# Tuning a minibinder against a MarR family regulator

The target is a transcriptional regulator of the MarR family. Its binding site is mostly helical, with an exposed methionine beside several charged residues, plus two short stretches of loop.

Target sequence: MQTTEFAKIWSRMAKDYKVHMEQRLAPSLTEAQLTVLEVLNEYGRMKPSQLIPYLATTPAAVTMLLDRMERNRLVTRFRDVKDRRIVWIVISDQGREEAERGLQIRDDFLGSALNRISQHNQNLLVYLLGKITTKTKPSASASEAKGVKEQIERAE

Starting binder, 76 residues in four helices: SEDEEEMKLEKGMSEKQKDEFFELFEKIYNEFDEKAEAESDAEKMQEIKEAIVDQFVKEHPDGQKYKKLATVLANN

Backbone model:
């Protein structure tokens, strides 16, 4: 069984990805903030509680993260028209621009890595990784497809 | 639990306390981030995050009280 070697390769790629993203997203964006922006792009407005499952951190961290994002104009908050106890988080125009920049940075890393193998083997690799990861629902959103809930996302 | 302590502390902050927290955190973060841009080693990047938190704790009058929140924020 190849678990030891697979773990070493996976850990190395995940570390390289994390460094690549953190270095190039800074200072205006973090990887966690990029995740929030991607979820908001996918689903539109969300409550803070709905964002917690997409992030690998504590509810207090999510609250502080969202406060920081609002102060940096990446998202805005507004109260629900019918129930003012409900607060909605929405992506701002600046947040959309930062999300586009962040996705390009991710594509640069992944493109550079995948270009080391043929298109045929790229397709096979994605297929095989899909078979070994925890399944998402058939109507899965992009956030569910990213596997935040399935916890395979950290290579990205 | 640690999560419950963080939530209670965050919920207990006034808007003025939040403003002071984030103003100081962002100032320190941006100073250290310029050093991080020159750094590509993951271990050194983590050391920079720890240095940000250590500096925050040193500069904030209630720095030890907020250390866990600052740590969580620096890692996210």
């Amino acid at each position: 069984m190849q678990t030891t070697e697979f773990a070493k390769i996976w850990s190395r790629m995940a570390k390289d990805y994390k460094v690549h993203m953190e270095q190039r997203l800074a200072p205006s964006l973090t990887e966690a903030q990029l995740t929030v922006l991607e979820v908001l792009n996918e689903y539109g407005r969300m409550k803070p509680s709905q964002l917690i499952p997409y992030l690998a951190t504590t509810p207090a961290a999510v609250t502080m993260l969202l406060d920081r994002m609002e102060r940096n104009r990446l998202v805005t908050r507004f109260r629900d028209v019918k129930d003012r106890r409900i607060v909605w988080i929405v992506i701002s125009d600046q947040g959309r621009e930062e999300a586009e920049r962040g996705l390009q940075i991710r594509d640069d890393f992944l493109g550079s890595a995948l270009n080391r193998i043929s298109q045929h083997n790229q397709n096979l690799l994605v297929y095989l990784l899909g078979k070994i990861t925890t399944k998402t629902k058939p109507s899965a959103s992009a956030s569910e497809a990213k596997g935040v809930k399935e916890q395979i996302e950290r290579a990205e | 639990s640690e999560d419950e302590e963080e939530m209670k502390l965050e919920k207990g902050m006034s808007e003025k306390q939040k403003d002071e927290f984030f103003e100081l955190f962002e100032k320190i973060y941006n100073e250290f981030d310029e050093k991080a841009e020159a750094e590509s080693d993951a271990e050194k990047m983590q050391e920079i995050k720890e240095a940000i938190v250590d500096q925050f704790v040193k500069e904030h009058p209630d720095g030890q009280k907020y250390k866990k929140l600052a740590t969580v924020l620096a890692n996210n």

All structures here are predicted, and every outcome comes from a computed assessment of the interface, not a measurement. Each trial mutates the parent, meaning the best binder so far, and is compared with it.

## Trial 1: glutamate 6 to isoleucine, aspartate 19 to glutamate

Binder Glu6, in helix 1, only grazes target Thr58 and Ala60, while Asp19, in helix 2, forms a salt bridge with target Arg71. The variant ranks far worse. It cannot be placed reliably on the target, so contacts cannot tell us which mutation is responsible.

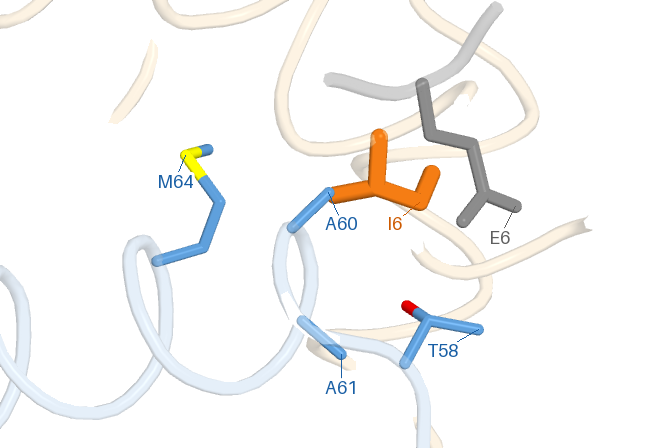
Glutamate 6 to isoleucine, overlaid on the parent's pose, with the old side chain gray, the new one orange, and target Thr58, Ala60, Ala61 and Met64 blue. Dashes in these pictures mark polar contacts in a single prediction; the text follows the consensus of the predictions, so the two can differ.

## Trial 2: glutamate 10 to aspartate, tyrosine 29 to phenylalanine

In binder helix 1, Glu10 rests against target Thr63 and Met64, near the like-charged Asp67. In helix 2, Tyr29 brushes target Pro27, Thr30 and Arg68. The modelled interface deteriorates sharply, leaving no dependable binding geometry. The shorter acid, the missing hydroxyl or both could be the cause.

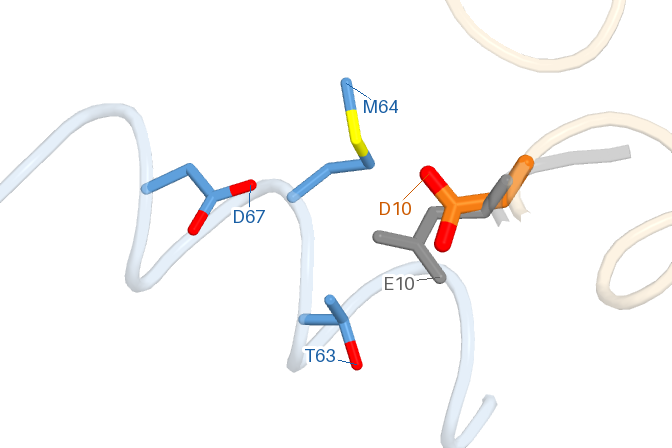
Glutamate 10 to aspartate, with target Thr63, Met64 and Asp67.

## Trial 3: aspartate 19 to alanine, glutamate 37 to leucine

Binder Asp19 pairs with target Arg71, and Glu37, farther along helix 2, hydrogen bonds through its backbone to target Gln23. This pair is expected to reduce affinity greatly. The binder's placement becomes uncertain, so the loss goes unexplained.

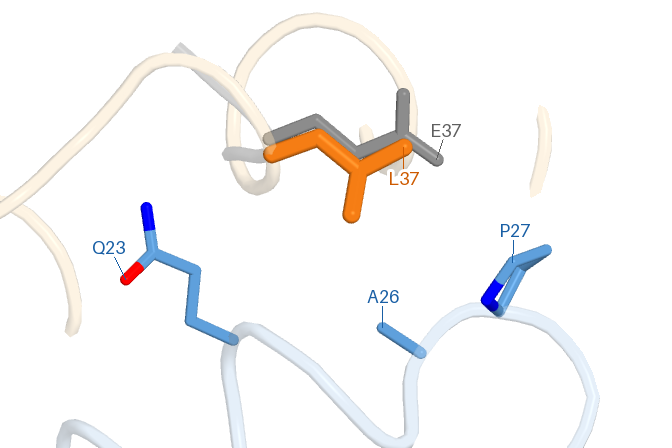
Glutamate 37 to leucine, overlaid on the parent's pose, with target Gln23, Ala26 and Pro27.

## Trial 4: glutamate 26 to tyrosine

Glu26, in binder helix 2, lies against target Arg68, forms a salt bridge with it and hydrogen bonds to target Asn72. The variant is predicted to bind far more weakly, and the starting design remains the parent. No reliable complex emerges, but a bulky neutral ring probably cannot replace a carboxylate beside that arginine.

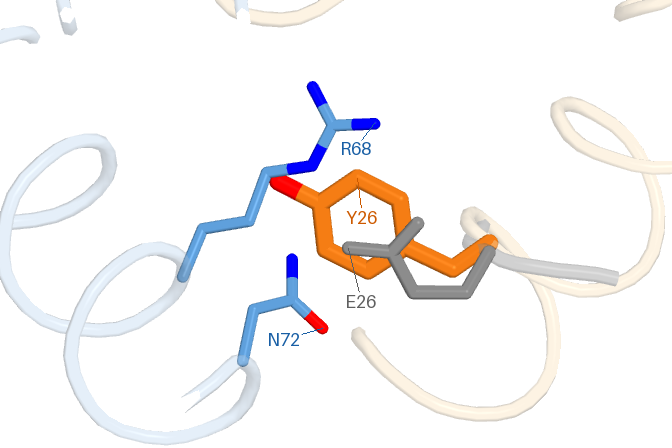
Glutamate 26 to tyrosine, overlaid on the parent's pose, with target Arg68 and Asn72.

## Trial 5: alanine 36 to isoleucine

Ala36, late in binder helix 2, has no consistent contact with the target. With isoleucine, the modelled interface improves greatly, and this variant becomes the parent.

Ile36 reaches target Ala26, and the distant binder Asp3 gains a hydrogen bond to target Thr58. The larger hydrophobic side chain likely fills space that a methyl group leaves open, which may steady the whole binder.

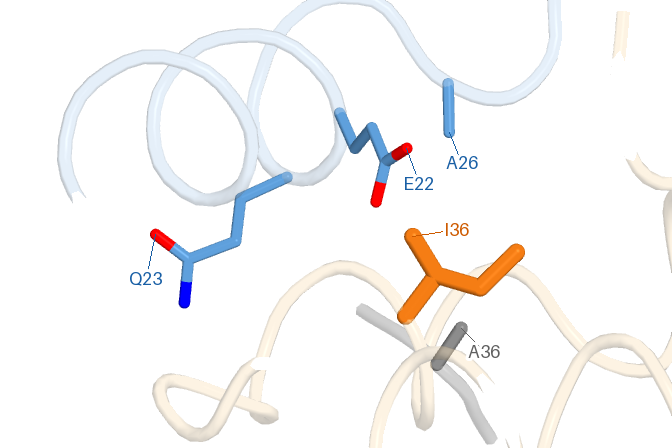
Alanine 36 to isoleucine, with target Glu22, Gln23 and Ala26.

## Trial 6: aspartate 33 to glycine, glutamate 37 to arginine

In the parent's helix 2, Asp33 sits against target Pro27, and Glu37 now only skims target Gln23. The variant is predicted to bind more tightly, so both mutations carry forward.

Gly33 largely gives up the proline contact. Arg37 bonds through its backbone to target Gln23, hydrogen bonds to the backbone of target Arg24 and Ala26, and leans on that alanine. These contacts plausibly outweigh repulsion from nearby target Arg101, though removing two acids may also matter, and neither mutation is tested alone.

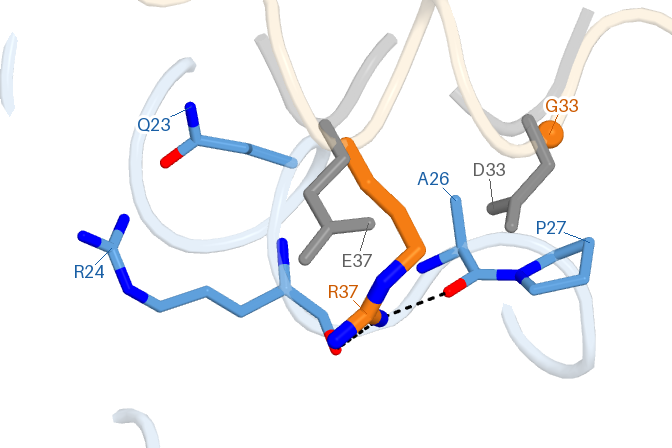
Glutamate 37 to arginine and aspartate 33 to glycine, with target Gln23, Arg24, Ala26 and Pro27.

## Trial 7: glutamate 10 to aspartate

Binder Glu10 still touches target Thr63 and Met64, close to Asp67. Shortening it leaves predicted affinity about the same, and the parent stays.

Asp10 loses the packing but keeps the like-charge neighbour, and binder Asp3 loses its contacts with target Thr58 and Ala60. This tolerance casts suspicion on tyrosine 29 to phenylalanine in trial 2, although the present parent may simply be more forgiving.

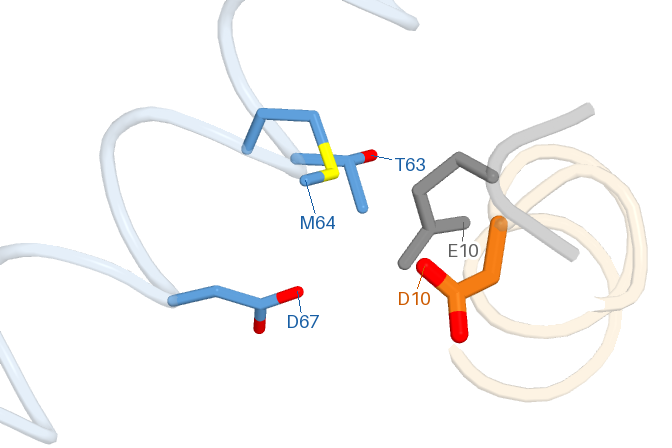
Glutamate 10 to aspartate, with target Thr63, Met64 and Asp67.

## Trial 8: glutamate 10 to tyrosine, arginine 37 to asparagine

Binder Glu10 faces target Thr63, Met64 and Asp67, while binder Arg37 bonds to target Gln23, Arg24 and Ala26. Together the mutations are expected to enhance affinity, and both pass into the new parent.

Tyr10 lies across target Thr63, Met64 and Asp67 and hydrogen bonds to the aspartate. Asn37 keeps the bond from its own backbone and also bonds to the backbone of target Gln23 and Ala26. Elsewhere in the binder, Met7 and Val72 gain some packing while Phe22 and Leu73 lose some. Each mutation removes a like-charge pairing, with target Asp67 and Arg101 respectively, so either could account for the gain.

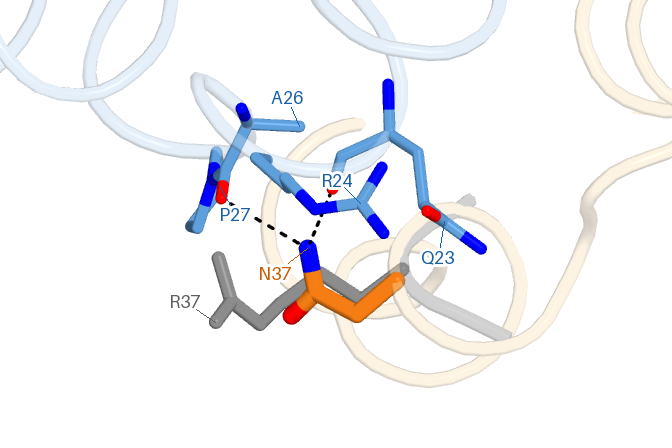
Arginine 37 to asparagine, with target Gln23, Arg24, Ala26 and Pro27.

## Trial 9: tyrosine 10 to phenylalanine, aspartate 19 to glutamine

Binder Tyr10 hydrogen bonds to target Asp67, and binder Asp19 pairs with target Arg71. The variant ranks about level with the parent and is not kept. Phe10 preserves the ring's packing without the hydrogen bond, and Gln19 hardly reaches the arginine. Neither polar interaction appears essential here.

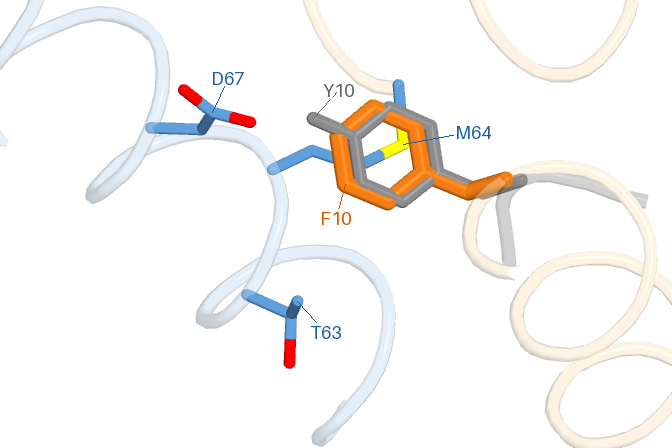
Tyrosine 10 to phenylalanine, with target Thr63, Met64 and Asp67.

## Trial 10: aspartate 19 to glutamate, asparagine 76 to leucine

Binder Asp19 bridges to target Arg71. The binder's terminal Asn76 touches target Thr57 and bonds through its backbone to target Thr30. Predicted binding is essentially unchanged, so the parent stands.

Leu76 keeps those contacts and adds target Ala32, Ala61 and Leu65. However, Glu19 loses the salt bridge, and binder Met7 and Val72 shed some packing, so gains and losses may cancel.

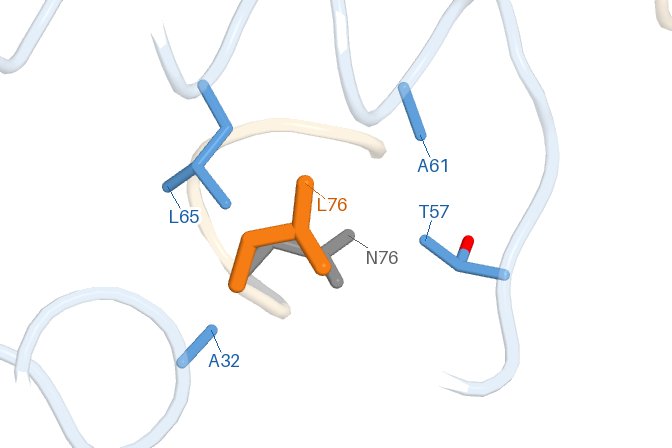
Asparagine 76 to leucine, with target Ala32, Thr57, Ala61 and Leu65.

## Trial 11: aspartate 3 to leucine, methionine 7 to histidine

In binder helix 1, Asp3 hydrogen bonds to target Thr58 and the Ala60 backbone, while Met7 covers target Pro59, Ala60 and Thr63. The variant ranks much like the parent, which is retained.

Leu3 touches only the target's Thr58, His7 only its Ala60, and binder Asn76 slips off target Thr57. This end of the helix seems to tolerate thinner contact.

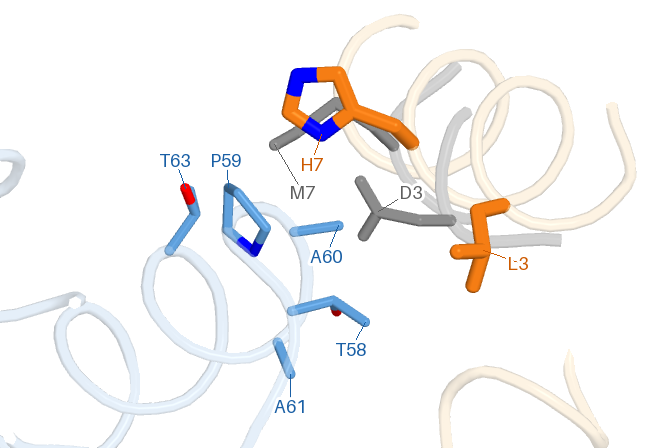
Methionine 7 to histidine and aspartate 3 to leucine, with target Thr58, Pro59, Ala60, Ala61 and Thr63.

## Trial 12: aspartate 3 to threonine

Here binder Asp3, with its bonds to target Thr58 and Ala60, changes alone. Expected affinity holds steady, and the mutation is left behind. Thr3 rests on target Thr58 without either hydrogen bond, suggesting that those bonds add little, perhaps because water competes for them.

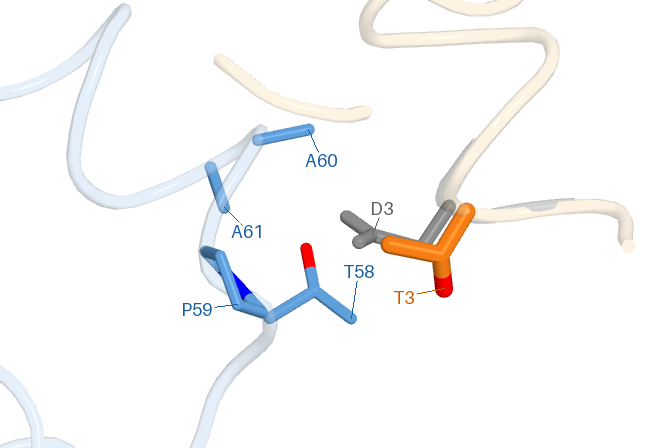
Aspartate 3 to threonine, with target Thr58, Pro59, Ala60 and Ala61.

## Trial 13: aspartate 3 to asparagine, glutamate 26 to aspartate

Binder Asp3 bonds to target Thr58 and Ala60, and binder Glu26 pairs with target Arg68. The modelled interface neither improves nor deteriorates appreciably, and the parent stays.

Asn3 reproduces the old contacts, while Asp26 keeps the salt bridge and adds a hydrogen bond to target Asn72. Read alongside trial 4, on an earlier parent, this suggests that negative charge matters more than the acid's length.

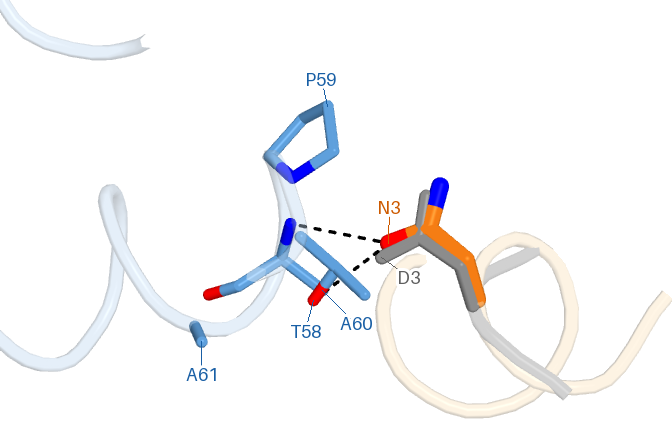
Aspartate 3 to asparagine, with target Thr58, Pro59, Ala60 and Ala61.

## Trial 14: aspartate 19 to proline, isoleucine 36 to valine

The binder's Asp19 and Ile36 contact target Arg71 and Ala26, respectively. The variant is predicted to bind about as well as the parent and does not replace it.

Pro19 makes only glancing contact with the arginine, which also loses its salt bridge to binder Glu15. Val36 still reaches target Ala26, so a smaller branched side chain apparently suffices.

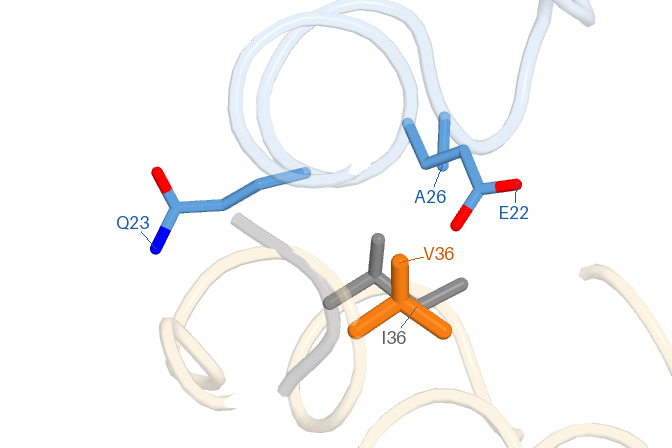
Isoleucine 36 to valine, with target Glu22, Gln23 and Ala26.

## Trial 15: lysine 18 to glutamate

Lys18, in binder helix 2, pairs with target Asp67 in the starting design but merely brushes target Arg71 in this parent. Reversing its charge makes little predicted difference, and lysine stays. Glu18 sits near the like-charged target Asp67, and binder Glu15 loses its bridge to target Arg71. The contacts do not explain why this is tolerated.

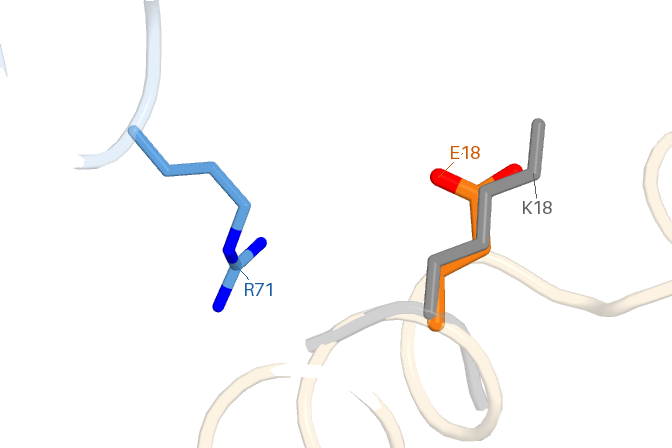
Lysine 18 to glutamate, with target Arg71.

## Trial 16: asparagine 37 to lysine, methionine 45 to leucine

Binder Asn37 bonds to target Gln23 and Ala26, and Met45, in helix 3, lies against target Glu22 and Gln23. The ranking scarcely moves, and neither mutation is kept. Lys37 retains only the bond from its own backbone to target Gln23, while Leu45 shifts onto target Val19. That hydrophobic contact may offset what is lost.

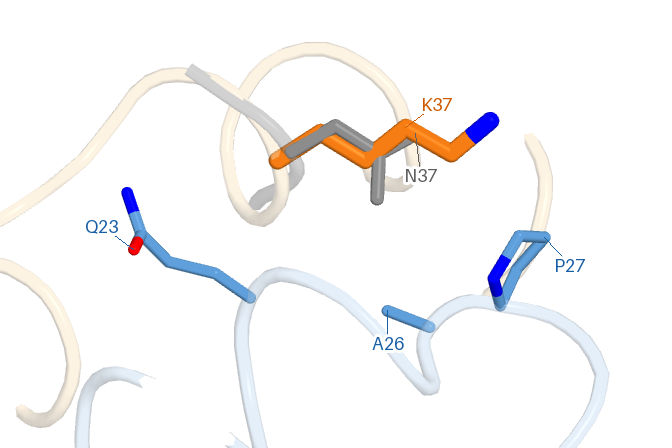
Asparagine 37 to lysine, with target Gln23, Ala26 and Pro27.

## What this target wants from a binder

The best design is the trial 8 variant, which is predicted to bind far better than the start. It differs by Tyr10, Gly33, Ile36 and Asn37, and its interface is modelled with confidence.

Final sequence: SEDEEEMKLYKGMSEKQKDEFFELFEKIYNEFGEKINAESDAEKMQEIKEAIVDQFVKEHPDGQKYKKLATVLANN

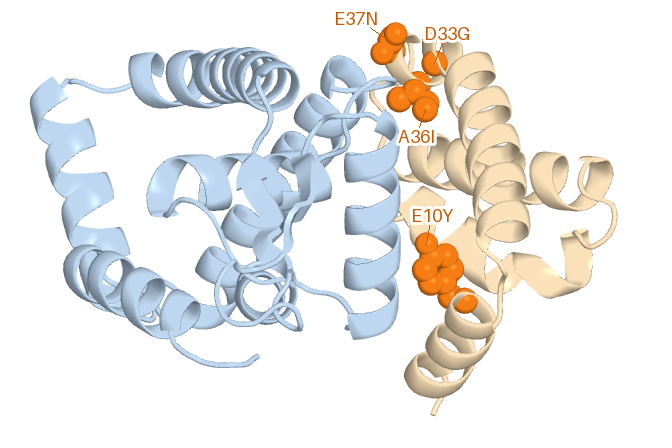
The final complex, with the target pale blue, the binder pale orange and side chains that differ from the start as orange spheres.

The predictions most clearly favor a branched hydrophobic residue at binder position 36, against target Ala26, and an acid at 26, facing target Arg68. Paired mutations also support an aromatic ring at binder position 10 and a side chain at 37 that can hydrogen bond to the target backbone. Binder Phe21, Leu69, Val72 and Leu73 surround target Met64, and binder Phe22 and Phe25 lie against target Arg68. These look like the hydrophobic core of the interface, though no trial tests them.

On the best design, binder positions 3, 7, 18, 19, 45 and 76 accept the substitutions tried with little predicted effect. The predictions favor avoiding a side chain as small as alanine at 36 or a bulky neutral one at 26. They also favor caution at binder Glu6 and Tyr29, and with leucine at 37, although those losses appear only in paired mutations of the starting design.